Interviewer: The target is the aKG-HExxH-type peptide beta-hydroxylase from Legionella bononiensis: MTVFAQSFIKNIIVVDCEDLVACSSFKFMGTIVIAPKTTWCLADYVENLIHEMSHIDLFIRQLIDPIVEKNVLLDSPLRKSKRPTIGVFHAASVLSRVVQLLSALLNDQYETELTRVRLSNNYQNLKAALDTLKNAQFLTNVAKMLLEEMNEHSLLYREFLL

The starting minibinder is: MKELYIETKKKFKQLAKEVGFSKEDQKKFLKAFVDMFFIIFGAEPKDVIDIDPDMSDDEILKKVEENMGDEAKEVFEKYYLN

In silico complex, binder last:
């Protein structure tokens, strides 16, 4: 396994905002914002943090290795409207890491019932994103490699979920 | 890689304090952080600590605890050393 360039988190900001769950963006590199709900348990914090960290990591990777040659719109099974290829790829990449983390947490008996529900939901969304990318055009060679890896890993997690 | 781990862990510790996690929940949260760190950065224990091929499992876990803390030792004990 090759060690890749490291991402860096500068700030994690907690806000009280009903319309926001969490965000990160290329313009605010290194900053994660979360808006916890009063109903959040520990698994909610963990899931949202890896989700945003995954976005930051992919943004940084794209500075080095582009994901698309051309960013065309794709039909998404989860949405009626088309989505840009890079957006669907980001979703797949993020969800792949979320599923991996939740699988590890499930093995550690970490809030098992909730973790299993979250894993199942995120896995279904991962599968939908990977299916959308299956015939995507204009992916770079690096993106195709990453997509292959995500597809291989997703099959492993499916069998774990039964 | 060790410096990145230590600095990122500080951010997670600060967050746990700000949110007001109990002592028990802080430990659970930091164990999850260890998994997050290695998943996101594509890292292995040998990227954070100096592990020789001749080291026993106990020696590896002791180095992990000394350099990365108890939470990392608990995570690695279950995943890497049987």
């Amino acid at each position: 396994m090759t060690v890749f360039a490291q991402s860096f988190i500068k700030n994690i900001i907690v806000v009280d905002c009903e319309d926001l769950v969490a965000c990160s963006s290329f313009k605010f590199m290194g900053t994660i914002v979360i808006a916890p709900k009063t109903t959040w348990c520990l698994a909610d914090y963990v899931e949202n943090l890896i989700h945003e960290m995954s976005h930051i990591d992919l943004f940084i990777r794209q500075l080095i290795d582009p994901i698309v040659e051309k960013n065309v719109l794709l039909d998404s099974p989860l949405r009626k409207s088309k989505r840009p290829t890079i957006g669907v790829f980001h979703a797949a990449s993020v969800l792949s890491r979320v599923v991996q983390l939740l699988s590890a947490l499930l093995n550690d008996q970490y809030e098992t019932e909730l973790t299993r529900v979250r894993l199942s939901n995120n896995y279904q969304n991962l599968k939908a994103a990977l299916d959308t990318l299956k015939n995507a055009q204009f992916l770079t060679n690096v993106a195709k490699m990453l997509l292959e890896e995500m597809n291989e890993h997703s099959l492993l997690y499916r069998e774990f979920l039964l | 890689m060790k410096e990145l781990y230590i600095e990122t862990k500080k951010k997670f510790k600060q967050l746990a304090k700000e949110v007001g996690f109990s002592k028990e929940d802080q430990k659970k949260f930091l164990k999850a952080f260890v998994d997050m760190f290695f998943i996101i950065f594509g890292a292995e224990p040998k990227d954070v600590i100096d592990i020789d091929p001749d080291m026993s499992d106990d020696e590896i876990l002791k180095k992990v605890e000394e350099n990365m803390g108890d939470e990392a030792k608990e995570v690695f004990e279950k995943y890497y050393l049987n």

Designer: Every structure and binding outcome here is a prediction rather than a measurement.

Interviewer: Estimate whether E18→A + D50→E in the binder improves, impairs or maintains binding.

Designer: It likely impairs it severely. No reliable pose emerges. Binder E18, on helix 1, rests against target V14, which alanine may be too short to reach, while binder D50 sits in a loop without a steady contact. That hardly explains so large a drop.

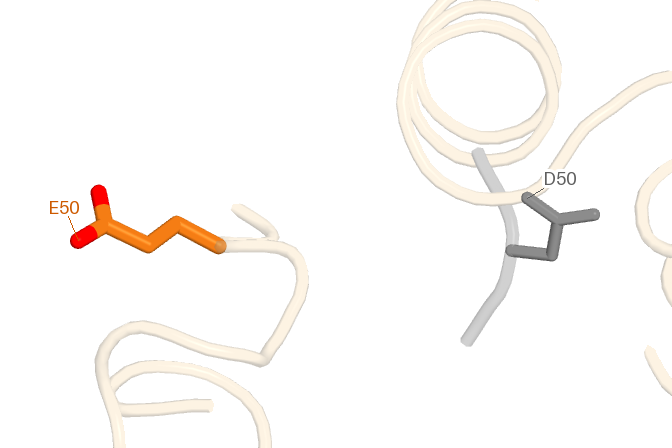
D50→E overlaid on the parent pose, with the old side chain gray, the new one orange and no target residue (otherwise blue) near enough to draw. Throughout, dashed lines are the polar contacts of just the one model drawn; the text goes by what most predictions agree on, which may be fewer bonds.

Interviewer: Is K11→E + E44→I expected to increase affinity?

Designer: No; a large decrease is expected. In helix 1, binder K11 hydrogen-bonds to the backbone of target K10. Glutamate loses that bond but lies against target K10, N11 and I12. Loop position 44 has no lasting contact either way. An acid may suit position 11 poorly, but the contacts leave the cause unclear.

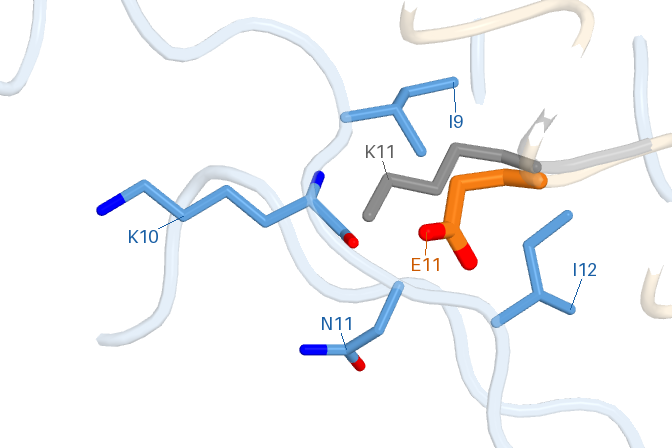
K11→E beside target I9, K10, N11 and I12.

Interviewer: Say whether K28→R + I40→M raises predicted binding.

Designer: It does, and this becomes the parent sequence. Both sit on helix 2. Binder M40 keeps isoleucine's contacts with target I50, M53, S54 and D57 and adds F8 and R97, so a flexible, unbranched chain seems to fit. Binder R28 keeps target Y110 but leaves L42. The pose also shifts, and binder K31 gains a salt bridge to target D108. Neither mutation can take sole credit.

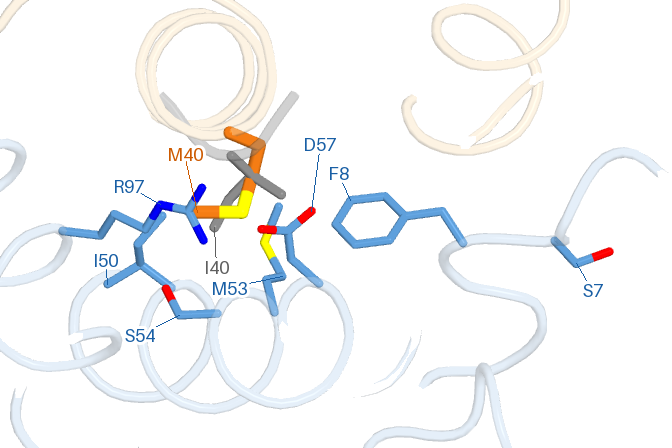
I40→M among target F8, I50, M53, S54, D57 and R97.

Interviewer: Does M36→E + L81→M improve, impair or maintain binding?

Designer: It likely impairs it badly, leaving no dependable pose. Binder M36, on helix 2, nestles among target V46, L49, I50, M53 and L101. Burying a charge in such a hydrophobic patch is probably costly. Binder L81, in the tail, only grazes target V3, making it the lesser suspect.

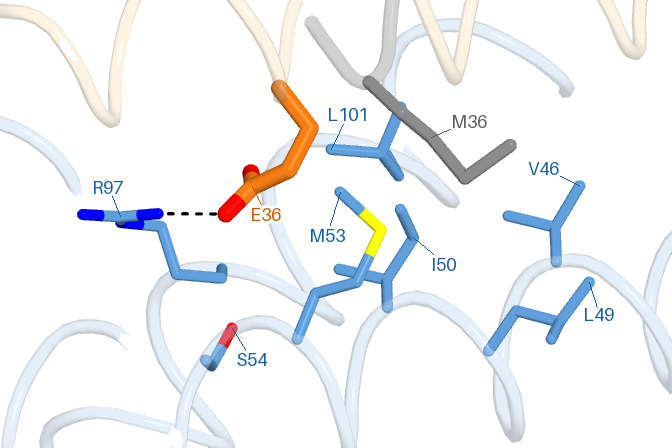
M36→E with target V46, L49, I50, M53 and L101.

Interviewer: Would you expect higher affinity from M40→Y + Y80→T?

Designer: No; I expect a steep decrease. The complex cannot be placed with confidence. A rigid ring may not fit where binder M40 does. Meanwhile binder Y80, on helix 4, lies against target F8 and I60 and hydrogen-bonds to D57, a span threonine probably cannot cover.

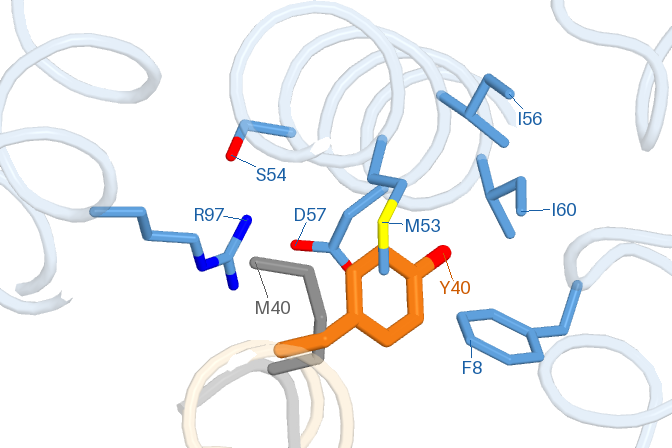
M40→Y near target F8, M53, S54, D57 and R97.

Interviewer: Say whether M36→V + I39→Q raises binding.

Designer: It doesn't; predicted binding falls sharply, with no convincing pose. Valine is hydrophobic but may underfill the space binder M36 occupies. Binder I39, a helical turn away, contacts target R97, Q100 and L101, and glutamine would offer them a more polar surface. Either could be responsible.

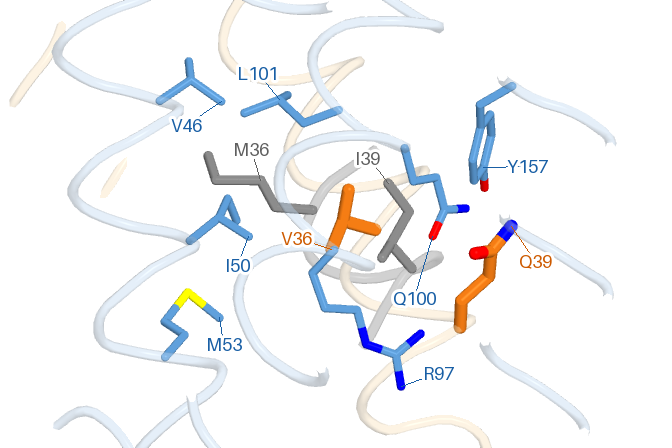
M36→V + I39→Q facing target V46, I50, M53, R97, Q100 and L101.

Interviewer: What is your estimate for F41→R + N82→L?

Designer: It likely impairs binding greatly. Binder F41, on helix 2, leans on target F8, whereas arginine only brushes Q6. The binder's last residue loses target V3. The pose moves, pulling binder L15 off target I12 and L49. Losing the aromatic contact may unsettle the whole fit.

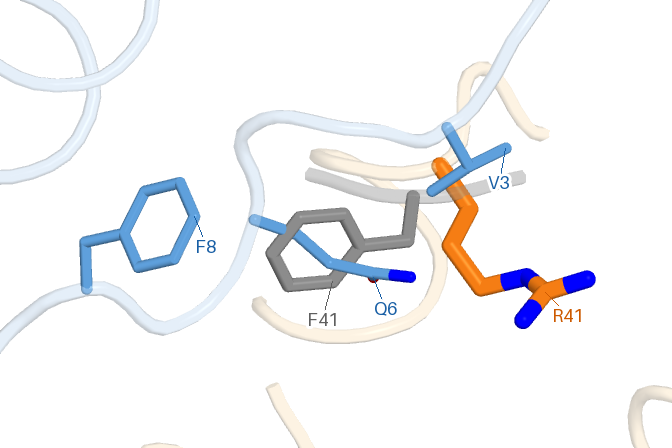
F41→R near target V3, Q6 and F8.

Interviewer: Is A32→F + M40→H expected to increase affinity?

Designer: No; a large decrease is expected, and no trustworthy pose appears. Binder A32, on helix 2, sits against target V46, probably with little room for phenylalanine. Histidine puts another ring at binder position 40, this one fairly polar. Crowding at either site is plausible.

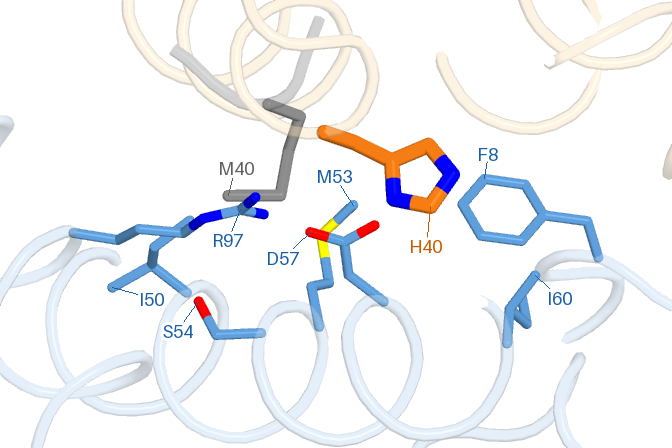
M40→H among target F8, I50, M53, S54, D57 and R97.

Interviewer: Does K46→F + Y80→Q raise binding?

Designer: It doesn't; it lowers it drastically in the prediction. Binder K46, in a loop, hardly reaches target L156, while phenylalanine meets S96, R97, E149, M150 and H153 in a shifted pose. But binder Q80 retains none of tyrosine's contacts, and binder L15 loses target I12 and I34. The new patch apparently cannot make up for those losses.

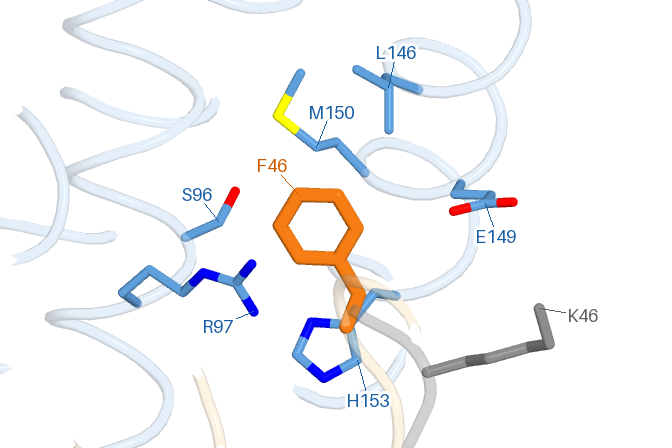
K46→F near target S96, R97, E149, M150 and H153, with the parent overlaid on the new pose.

Interviewer: Estimate the effect of I39→D + Y80→V.

Designer: It likely impairs binding severely, and the pose is uncertain. Aspartate at binder position 39 could in principle pair with target R97, but it brings a charge beside L101. Valine lacks binder Y80's ring and hydroxyl. Every variant replacing Y80 has fared poorly, though always with a second mutation.

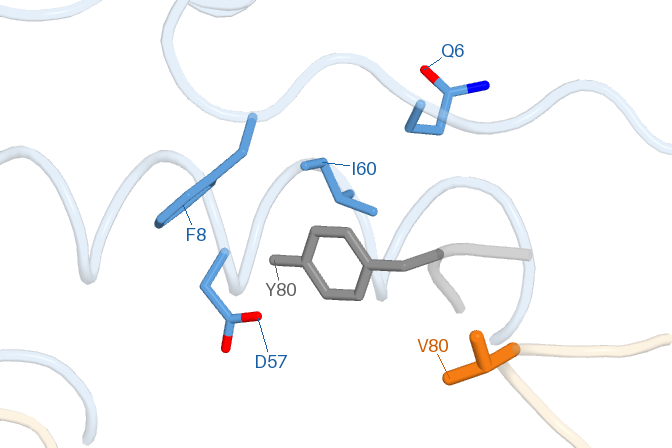
Y80→V overlaid on the parent pose, beside target Q6, F8, D57 and I60.

Interviewer: Is K11→A + V75→I expected to increase affinity?

Designer: Yes, an increase is expected, and this is the new parent sequence. Binder A11 gives up the hydrogen bond to target K10 and sits against N11 and I12, so that bond appears dispensable. An uncharged residue may suit this strand. Binder position 75, on helix 4, only skims target R61 before and after, so the contacts don't settle which mutation helps.

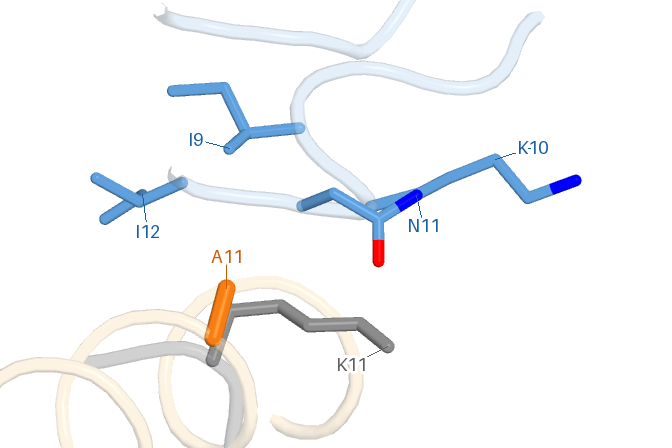
K11→A beside target I9, K10, N11 and I12.

Interviewer: Say whether L15→W + V19→W raises binding.

Designer: It doesn't; predicted binding drops steeply, with no credible pose. On helix 1, binder L15 fits among target I12, I34 and L49, and binder V19 rests on target Y45. Two tryptophans preserve the hydrophobic character but are probably too bulky.

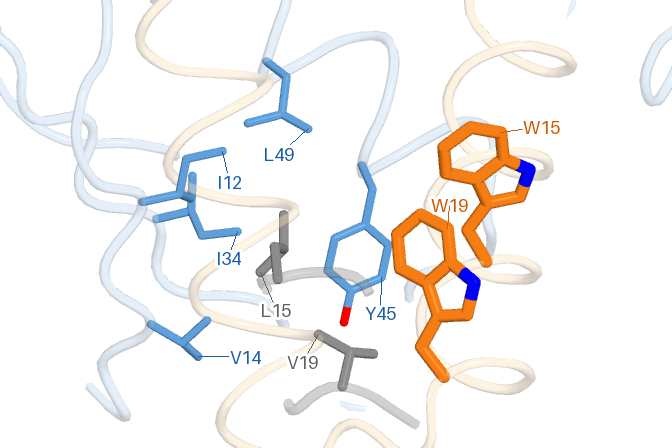
L15→W + V19→W overlaid on the parent pose, near target I12, V14, I34, Y45 and L49.

Interviewer: Does R28→K + I49→K improve, impair or maintain binding?

Designer: It likely improves it, so both carry forward. In the current parent, binder R28 touches target L42 and Y110. The restored lysine holds both and adds a salt bridge to E111. Binder loop position 49 goes from no stable contact to grazing target D108. Elsewhere, binder F37, A43 and P45 gain contacts with target M53, Q100 and S103, respectively. Positive charge near these acids plausibly helps, though neither lysine is assessed alone.

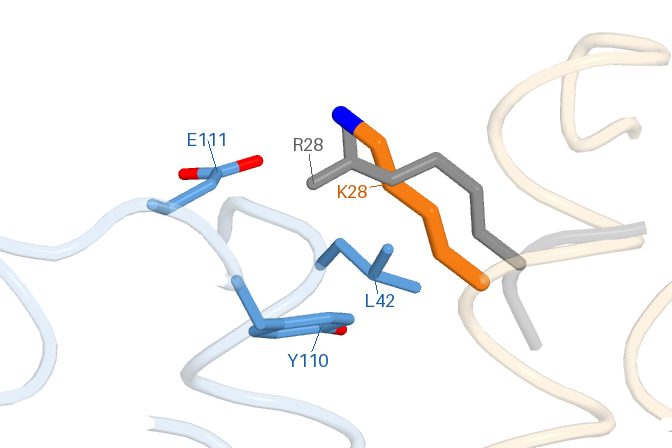
R28→K with target L42, Y110 and E111.

Interviewer: Is higher affinity expected with V19→R + A43→L?

Designer: No; a large decrease is expected. Binder R19 trades valine's packing on target Y45 for hydrogen bonds to Y45 and the K37 backbone. In the loop, binder L43 loses alanine's backbone hydrogen bond to target Q100. The pose shifts, and binder L4 and T8 come away from target S7, F8 and I9. The larger side chains may push the binder out of place.

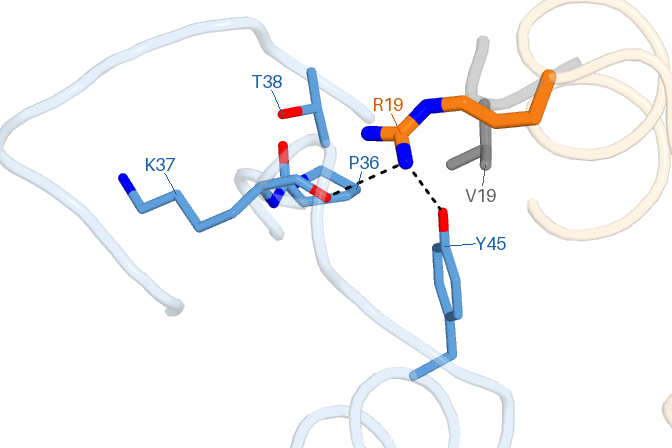
V19→R near target P36, K37, T38 and Y45, with the parent overlaid on the new pose.

Interviewer: Say whether A11→I + M40→I raises binding.

Designer: It doesn't; predicted binding is about flat, so the parent sequence stays. Binder I11 adds contacts with target I9 and K10, while binder I40 loses target R97 but keeps methionine's other partners. Both sites may tolerate isoleucine, or a gain may offset a loss.

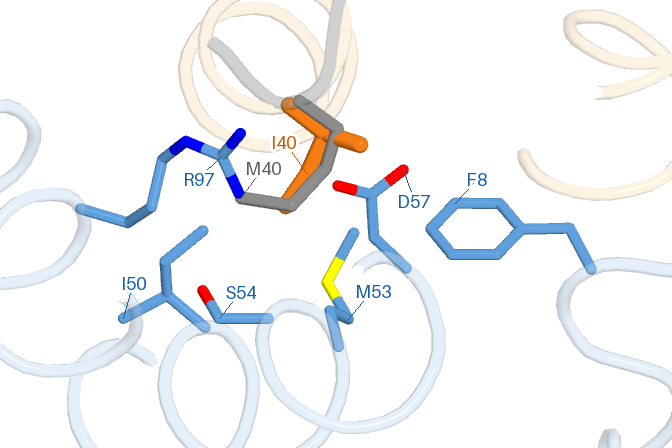
M40→I among target F8, I50, M53, S54, D57 and R97.

Interviewer: Estimate what K31→E + K78→R does to binding.

Designer: It likely impairs it. Binder E31, on helix 2, loses lysine's salt bridge to target D108. Binder R78, on helix 4, preserves the bridge to target D65 and adds contact with I64. Binder F37, A43 and P45 also lose their recent gains. The charge reversal is the likelier cause.

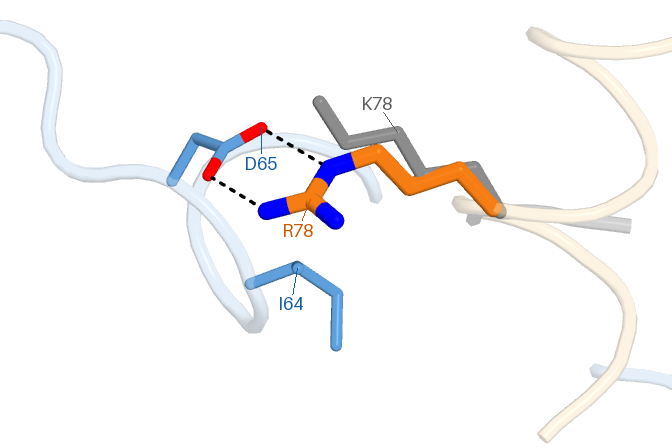
K78→R beside target I64 and D65.

Interviewer: Which design is best overall, and what does this target want?

Designer: The best carries K11→A + I40→M + I49→K + V75→I and is predicted to bind far better than the start, with a confidently modelled interface: MKELYIETKKAFKQLAKEVGFSKEDQKKFLKAFVDMFFIMFGAEPKDVKDIDPDMSDDEILKKVEENMGDEAKEIFEKYYLN

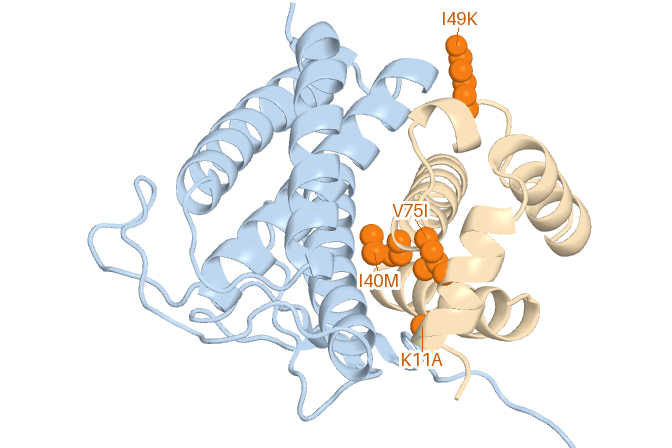
The final complex, target pale blue and binder pale orange, with side chains that differ from the start as orange spheres.

Designer: The predictions favor a snug hydrophobic center. Binder F12, L15, F29, M36 and I39 cover target I12, V46, L49, I50, M53 and L101. Binder position 40 suits methionine or isoleucine, and position 11 an uncharged residue such as alanine. Binder F41 and Y80 are best kept aromatic beside target F8, with tyrosine's hydroxyl reaching target D57. Around the rim, lysines at binder positions 28, 31 and 78 pair with target E111, D108 and D65.

Because mutations come in pairs, individual effects remain inferences. Still, the predictions argue against polar or charged residues at binder positions 36 and 39, shortening M36, rings at 40, extra bulk at 15, 19, 32 or 43, acids at 11 or 31, and replacing Y80.